# Side-chain replacements in a nanobody against a DinB-like protein

The surface this nanobody covered was mostly loop: one stretch rich in proline and histidine, another carrying an aspartate and a tryptophan, and beside them a helical patch of tyrosine and histidines. It belongs to a DinB-like domain-containing protein from Chloroflexota.

Target sequence: MDYSEIIISQYQAALEMLKQTIARCPDSIWNSPDDKTRFWHIAYHALFYTHLYLQDSEQAFTPWAKHRKEYQFIGHLPWPPHSPPQISEPYDKDSVLEYLAFCQRQVIERVPQLNPEAASGFDWLPFSKLELQFYTIRHIQQHTGELMERLGTRADVKIDWVGMQHTMPTER

Starting nanobody: EVQLVESGGGLVQAGESLRLSCAASGSISNAESSGWYRQPPGKQREGVAAIYLDGRLKYAESVKGRFAISKANAKNTVYLQMNSLRPEDTAVYYCKVFYDWNLYWGQGTQVTVSS

Folding the sequences together gives this model.
Amino acid sequence: MDYSEIIISQYQAALEMLKQTIARCPDSIWNSPDDKTRFWHIAYHALFYTHLYLQDSEQAFTPWAKHRKEYQFIGHLPWPPHSPPQISEPYDKDSVLEYLAFCQRQVIERVPQLNPEAASGFDWLPFSKLELQFYTIRHIQQHTGELMERLGTRADVKIDWVGMQHTMPTER
Amino acid sequence: EVQLVESGGGLVQAGESLRLSCAASGSISNAESSGWYRQPPGKQREGVAAIYLDGRLKYAESVKGRFAISKANAKNTVYLQMNSLRPEDTAVYYCKVFYDWNLYWGQGTQVTVSS
């Protein structure tokens, strides 16, 4: 069975929900100093790991052209002394939406090329590339739900559920 | 937040044994992977051994049969038993844990094996 259409549909559905979550975020919430982890930063983090886990391996990964060093990390760096990442300027909404659109294209380009039975390509994730896609979709939804809760609670904004999406979304 | 501190390194003769410990500051019982890496002088860091949440073990070919990884969840500690040490095992040994969506590295401990 070719799982590519199913995987693409669920990636795009998850990314569409994240896209709407980003698009509808008020300026006051985007980089609110009241949040330990800023709204924009969670969104960027989710997109970075979507991009990373679509690649054949850690060694095959080239960061997005506008990637800023350490911005993928929320909380702390992986190296001692595990300091917080050095974050100066937040990404603006247009930049995060640009990266999201890039991730949507990466899904379409890379999912059909995956060998679903091959190892994930990431030595800390000891499962197949097939399972890695479910893992990654779950990660997108976890962070999207976190952000949706902020919007619902603080701005009375509701993001509609997207059940499936087989094609690239129309540009806005 | 989890900090990792390696210990047990030192200078030994070829054929001797060492046991490395990697103590975590918090629980690692649910860590998806825990492992040991090493960086030989002038070379890139390389994987040595890993233990996964489901109990599977992985070893570099060069250490199979000589090294054994284990994990004591009650002590938040990952061990590397290194037997029949060779001069080529000389390296800084690093602990690495993947836990709660984050990678954590230790500071490293030096192992030097003289002939």

Every structure and outcome here came from computer prediction, not measurement. Each mutant was made from the best design so far and compared with it. Residues are numbered sequentially along each chain, not by an antibody scheme, and replacements always refer to the binder.

## 1. Y52F

Against the starting design, the Y52F mutant's predicted binding was about equal. In CDR2, phenylalanine rested on the target's Pro126 just as tyrosine had, suggesting that the hydroxyl added little. Tyr52 stayed.

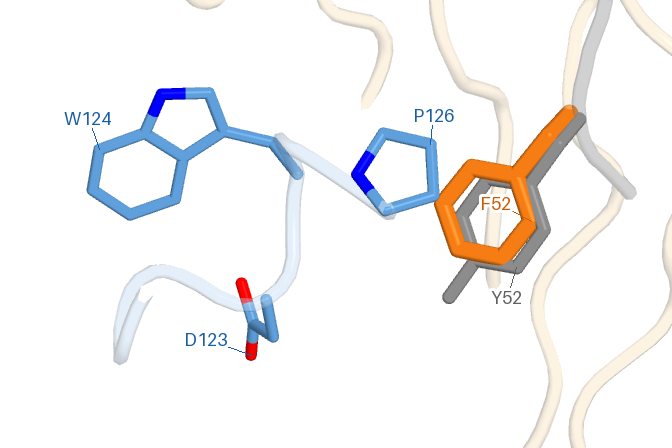
Y52F near the target's Asp123, Trp124 and Pro126, with the old side chain gray, the new one orange and target residues blue. These views use one predicted model apiece and draw its polar contacts as dashes; the text follows the consensus of the predictions, so the two can differ.

## 2. N102L/Y104H

After N102L/Y104H, the nanobody was expected to bind more loosely. In CDR3, Asn102 had touched the target's His76, while Tyr104 had hydrogen-bonded to it and lain against both it and His82. The mutant could not be placed reliably on the target, and either replacement could have been responsible. Neither was kept.

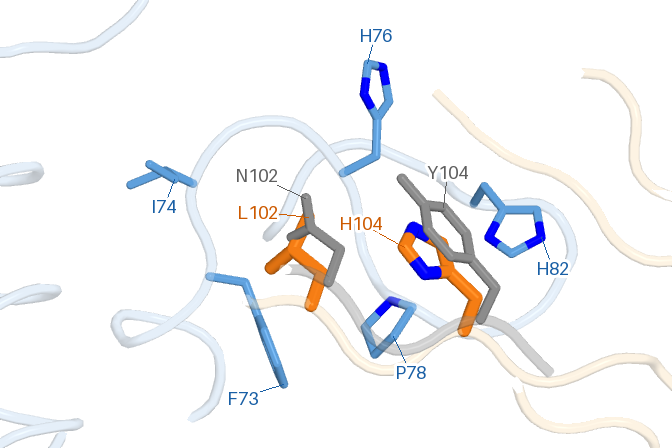
N102L/Y104H near the target's His76, Pro78 and His82.

## 3. F98I/W101N

The modelled interaction of F98I/W101N lost strength. Both replacements removed aromatic rings from CDR3: Phe98 had covered the target's Trp124 and Leu125, and Trp101 its Tyr135 and His139. With no trustworthy complex to inspect, their effects could not be separated, and both were dropped.

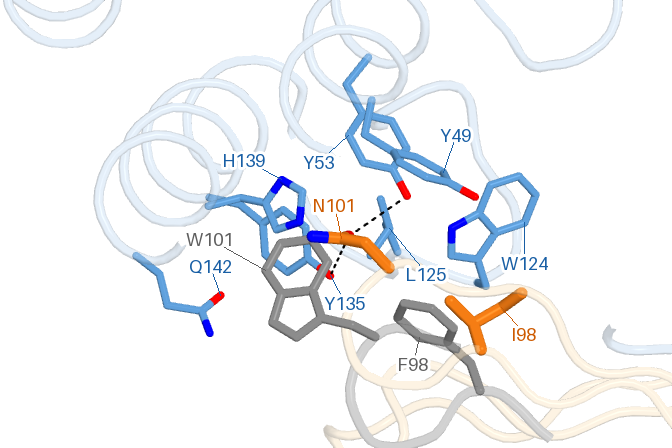
F98I/W101N near the target's Trp124, Leu125, Tyr135 and His139.

## 4. S33T/Y52P

S33T/Y52P was predicted to bind worse than the best design so far. Ser33, in CDR1, had sat against the target's Trp124, and Tyr52 against Pro126. Proline removes the aromatic ring and constrains the backbone, making it a plausible culprit, but the pair was tested together and the mutant's position was uncertain. It was set aside.

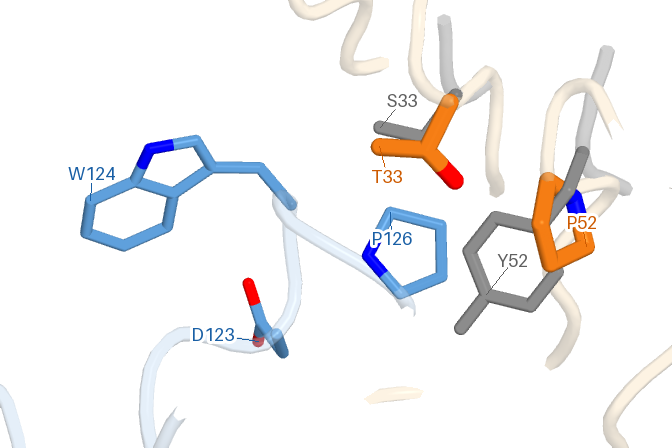
S33T/Y52P near the target's Trp124 and Pro126.

## 5. Y52S

With Y52S alone, predicted binding weakened, and no dependable binding arrangement emerged. Aromatic faces stack well on proline rings. Since phenylalanine had been tolerated, serine probably offered too little surface to the target's Pro126. Tyr52 remained.

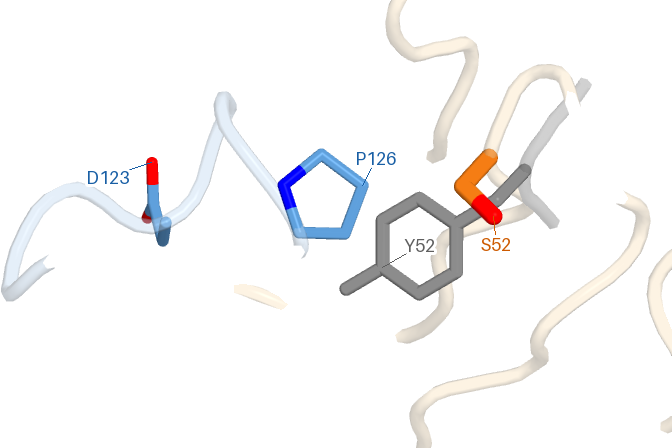
Y52S near the target's Asp123 and Pro126.

## 6. R56K

R56K reduced the computed strength of the interaction. Arg56, in CDR2, had hydrogen-bonded to the backbone of the target's Pro126. Lysine keeps the charge but is shorter and lacks arginine's broad guanidinium group, so reach or geometry may have mattered, though the complex was too uncertain to tell. Arginine was retained.

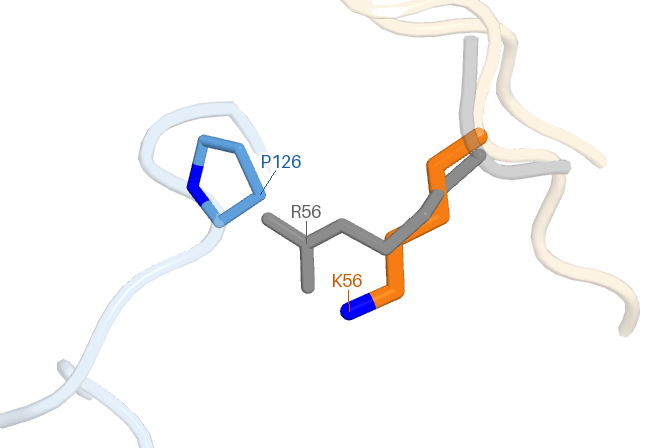
R56K near the target's Pro126.

## 7. E32D

The E32D mutant was judged equivalent in predicted binding. At this CDR1 position, the shorter aspartate made the same hydrogen bond to the target's Tyr135 that glutamate had. Either acid apparently served, and Glu32 was left in place.

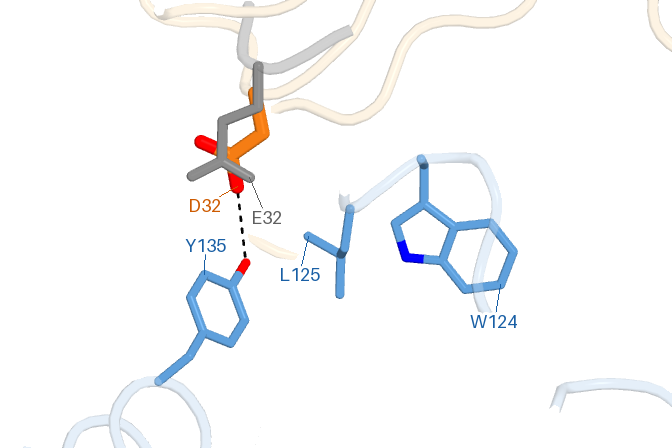
E32D near the target's Trp124, Leu125 and Tyr135.

## 8. W101D

After W101D, the nanobody was expected to bind tighter. Tryptophan had simply leaned on the target's Tyr135 and His139, whereas aspartate hydrogen-bonded to both. Tyrosine and histidine can each donate a hydrogen bond to a carboxylate, so this helical patch seemed to favor a polar partner over a large ring. The mutant became the best design so far.

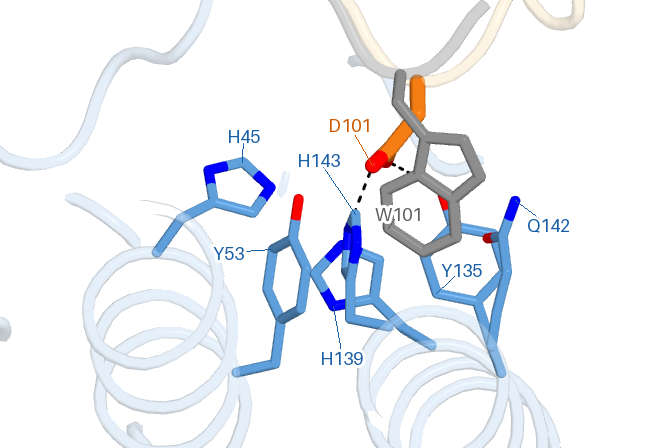
W101D near the target's His45, Tyr135, His139 and His143.

## 9. Y52V/D101V

The interaction predicted for Y52V/D101V was far weaker, with no reliable placement on the target. Valine could supply neither Tyr52's flat face for the target's Pro126 nor Asp101's hydrogen bonds to Tyr135 and His139. Both losses may have counted, and the pair was discarded.

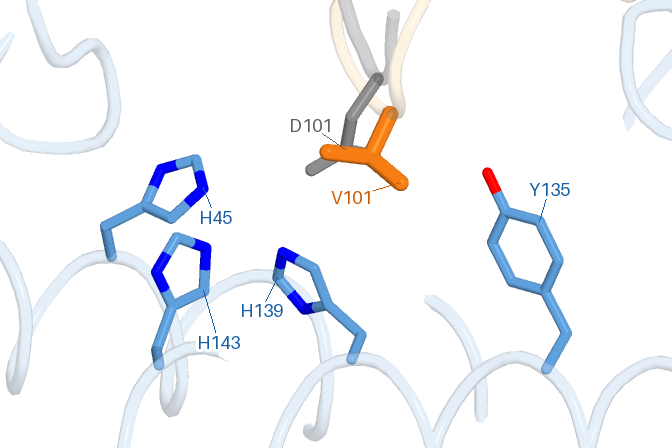
D101V near the target's His45, Tyr135, His139 and His143.

## 10. S33G/D101Y

S33G/D101Y came out far worse in predicted binding. In the best design so far, Ser33 both touched the target's Trp124 and hydrogen-bonded to its backbone. Glycine removed that side chain, while tyrosine put a bulky ring where Asp101 had engaged Tyr135 and His139. The unresolved complex left the blame undivided, and neither replacement survived.

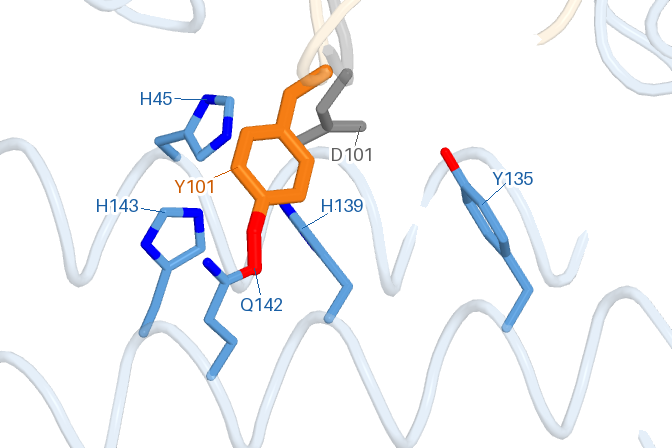
D101Y near the target's Tyr135, His139 and His143.

## 11. N102Y

With N102Y, the nanobody was modelled as binding more loosely. Asn102 by now only grazed the target's Ile74. Tyrosine spread across Ile74, Gly75 and His76 and hydrogen-bonded to the Gly75 backbone. These added contacts did not explain the decline, a reminder that touching more of a target need not help. Asn102 stayed.

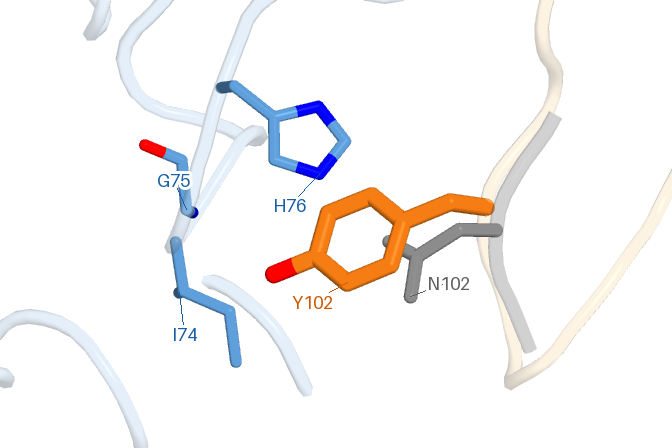
N102Y near the target's Ile74, Gly75 and His76.

## 12. F98M

F98M cost the interaction much of its predicted strength and left the binding arrangement in doubt. Methionine is hydrophobic too, but flexible and without a ring. The target's Trp124 and Leu125 probably suited phenylalanine's rigid, flat surface, a reading consistent with the earlier mutant containing F98I. Phe98 was kept.

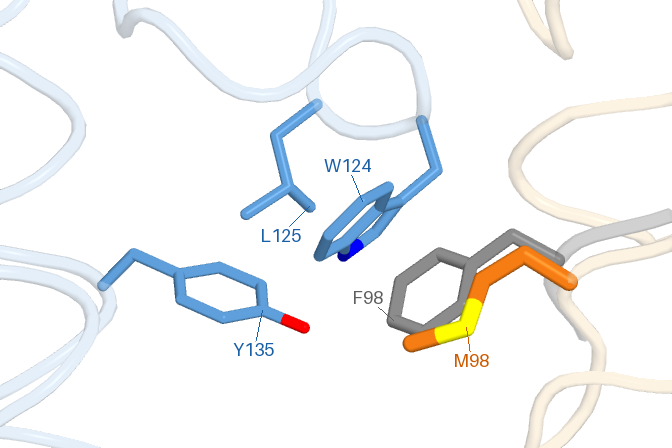
F98M near the target's Trp124, Leu125 and Tyr135.

## 13. S33T/N102Q

Compared with the best design so far, S33T/N102Q was predicted to bind better. Threonine preserved serine's contact with the target's Trp124 and the hydrogen bond to its backbone, while adding a methyl group. Gln102 brushed His76 where asparagine had brushed Ile74. Such similar contacts gave no clear reason for the gain, and neither replacement was isolated. Both were carried forward.

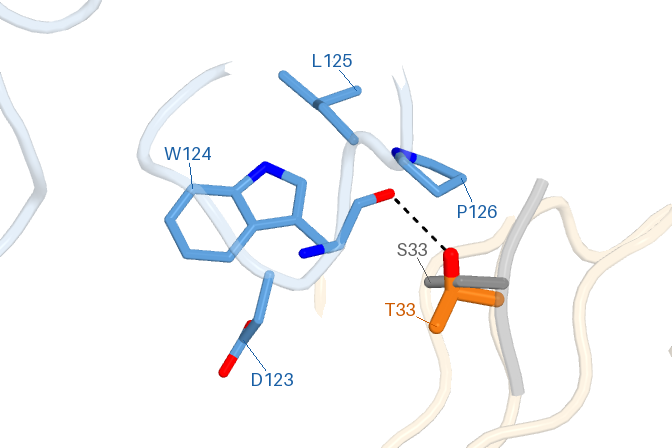
S33T near the target's Asp123, Trp124, Leu125 and Pro126.

## 14. Y104Q

After Y104Q, looser binding was expected. Tyr104 had been resting on the target's His82, and glutamine kept that contact while adding a hydrogen bond. Ring-against-ring packing may have been worth more than the new bond, which would have to compete with water. Tyrosine remained.

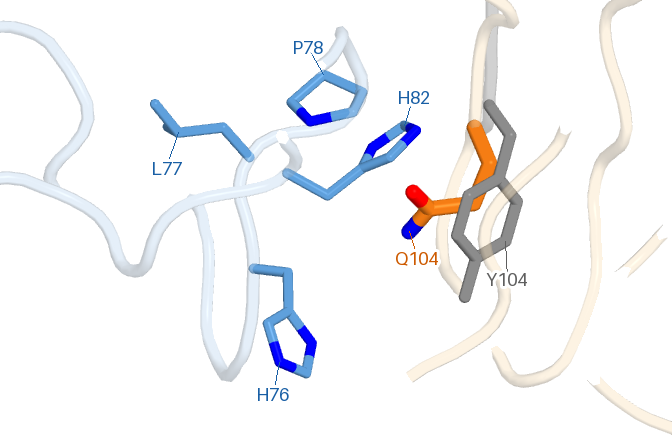
Y104Q near the target's His76, Pro78 and His82.

## 15. R56L/Q102Y

The computed interaction of R56L/Q102Y weakened greatly, and the complex could not be modelled with confidence. Leucine's side chain could not reproduce Arg56's hydrogen bond to the target's Pro126 backbone, and tyrosine replaced a glutamine that had only skimmed His76. Earlier mutants made both replacements suspect, and neither was adopted.

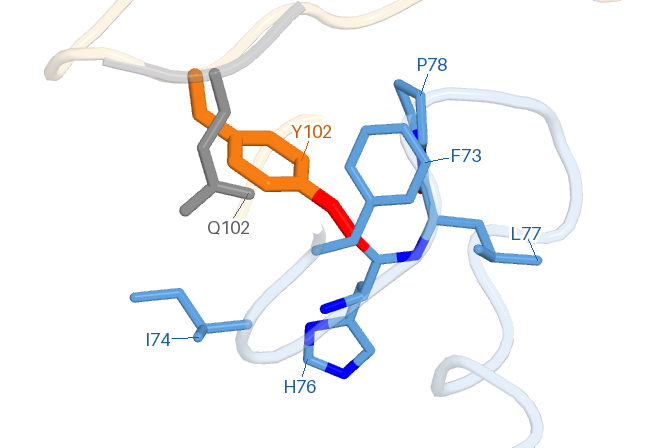
Q102Y near the target's Ile74, His76 and Pro78.

## 16. L103F

Predicted binding was worse for L103F. In CDR3, phenylalanine lay against the target's Trp124 as leucine had, but two interactions vanished elsewhere: the salt bridge from the binder's Lys96 to the target's Asp123, and the hydrogen bond from the binder's Asp101 to the target's Tyr135. The larger ring may have nudged the loop out of position. Leu103 stayed.

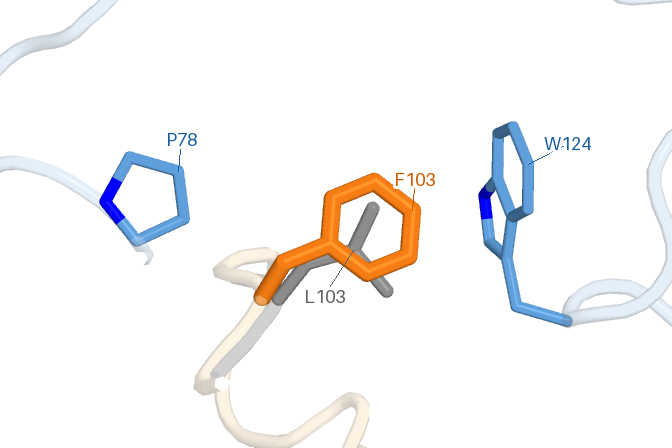
L103F near the target's Pro78 and Trp124.

## 17. E32L

With E32L, the nanobody was expected to bind far tighter. Glu32 had begun with a hydrogen bond to the target's Tyr135 but by now had no stable partner. Leucine settled against the target's Leu125 and Pro126, so the gain plausibly came from exchanging an idle charge for hydrophobic contact. Although the binder's framework Tyr37 lost its packing against the target's Asp123, their hydrogen bond persisted. This became the best design so far.

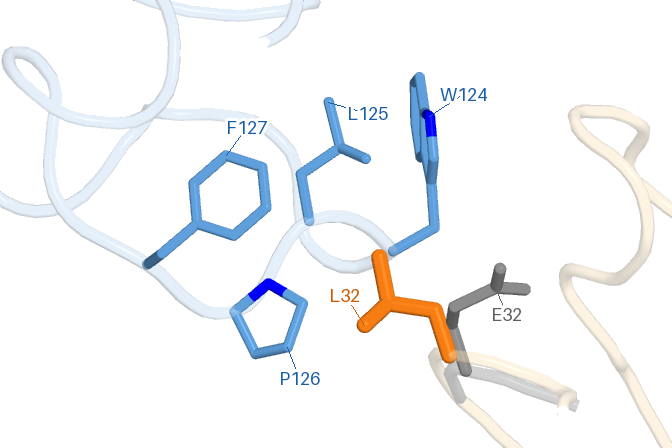
E32L near the target's Trp124, Leu125, Pro126 and Phe127.

## 18. R56F

R56F lowered the predicted strength of the interaction. Phenylalanine gave up arginine's hydrogen bond to the target's Pro126 backbone and found no lasting contact of its own. Elsewhere, the binder's Gln3 gained contacts with the target's Pro81 and His82, while the binder's Glu1 lost a hydrogen bond to His76. As with lysine and leucine, the lack of a guanidinium group may have been the problem. Arg56 was retained.

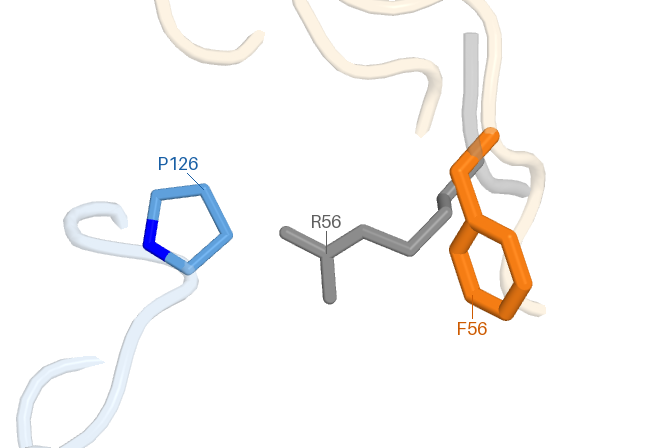
R56F near the target's Pro126.

## What the predictions favor

The best design overall carried E32L/S33T/W101D/N102Q. It was predicted to bind far better than the starting nanobody, with a confidently modelled interface.

Final nanobody: EVQLVESGGGLVQAGESLRLSCAASGSISNALTSGWYRQPPGKQREGVAAIYLDGRLKYAESVKGRFAISKANAKNTVYLQMNSLRPEDTAVYYCKVFYDDQLYWGQGTQVTVSS

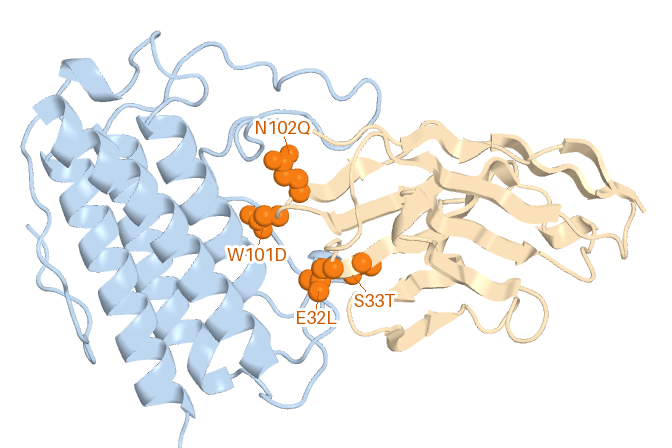
The final complex, with the target pale blue, the binder pale orange and side chains that differ from the start shown as orange spheres.

On the target's Trp124, Leu125 and Pro126, the predictions favored closely fitted hydrophobic side chains: leucine at binder positions 32 and 103, phenylalanine at 98, and tyrosine or phenylalanine at 52. The same loop's backbone took hydrogen bonds from the binder's Thr33 and Arg56, and its Asp123 paired with the binder's Lys96 and Tyr37. On the helical patch, the target's Tyr135 and His139 favored a small hydrogen-bond acceptor, aspartate, at binder position 101.

Along the other target loop, His82 favored the ring of the binder's Tyr104, while the polar Gln102 sufficed at the edge. Framework residues contributed too, though none was varied: Trp105 lay on the target's Pro78 and Trp79 and made hydrogen bonds through its backbone, Gln107 met Pro80, and Glu1 engaged His76.

The predictions argued against removing the rings at binder positions 52, 98 and 104, adding rings at 102 or 103, or replacing Arg56, even with lysine. They favored hydrophobic contact where the target was nonpolar, and hydrogen bonds where its backbone and polar side chains offered partners.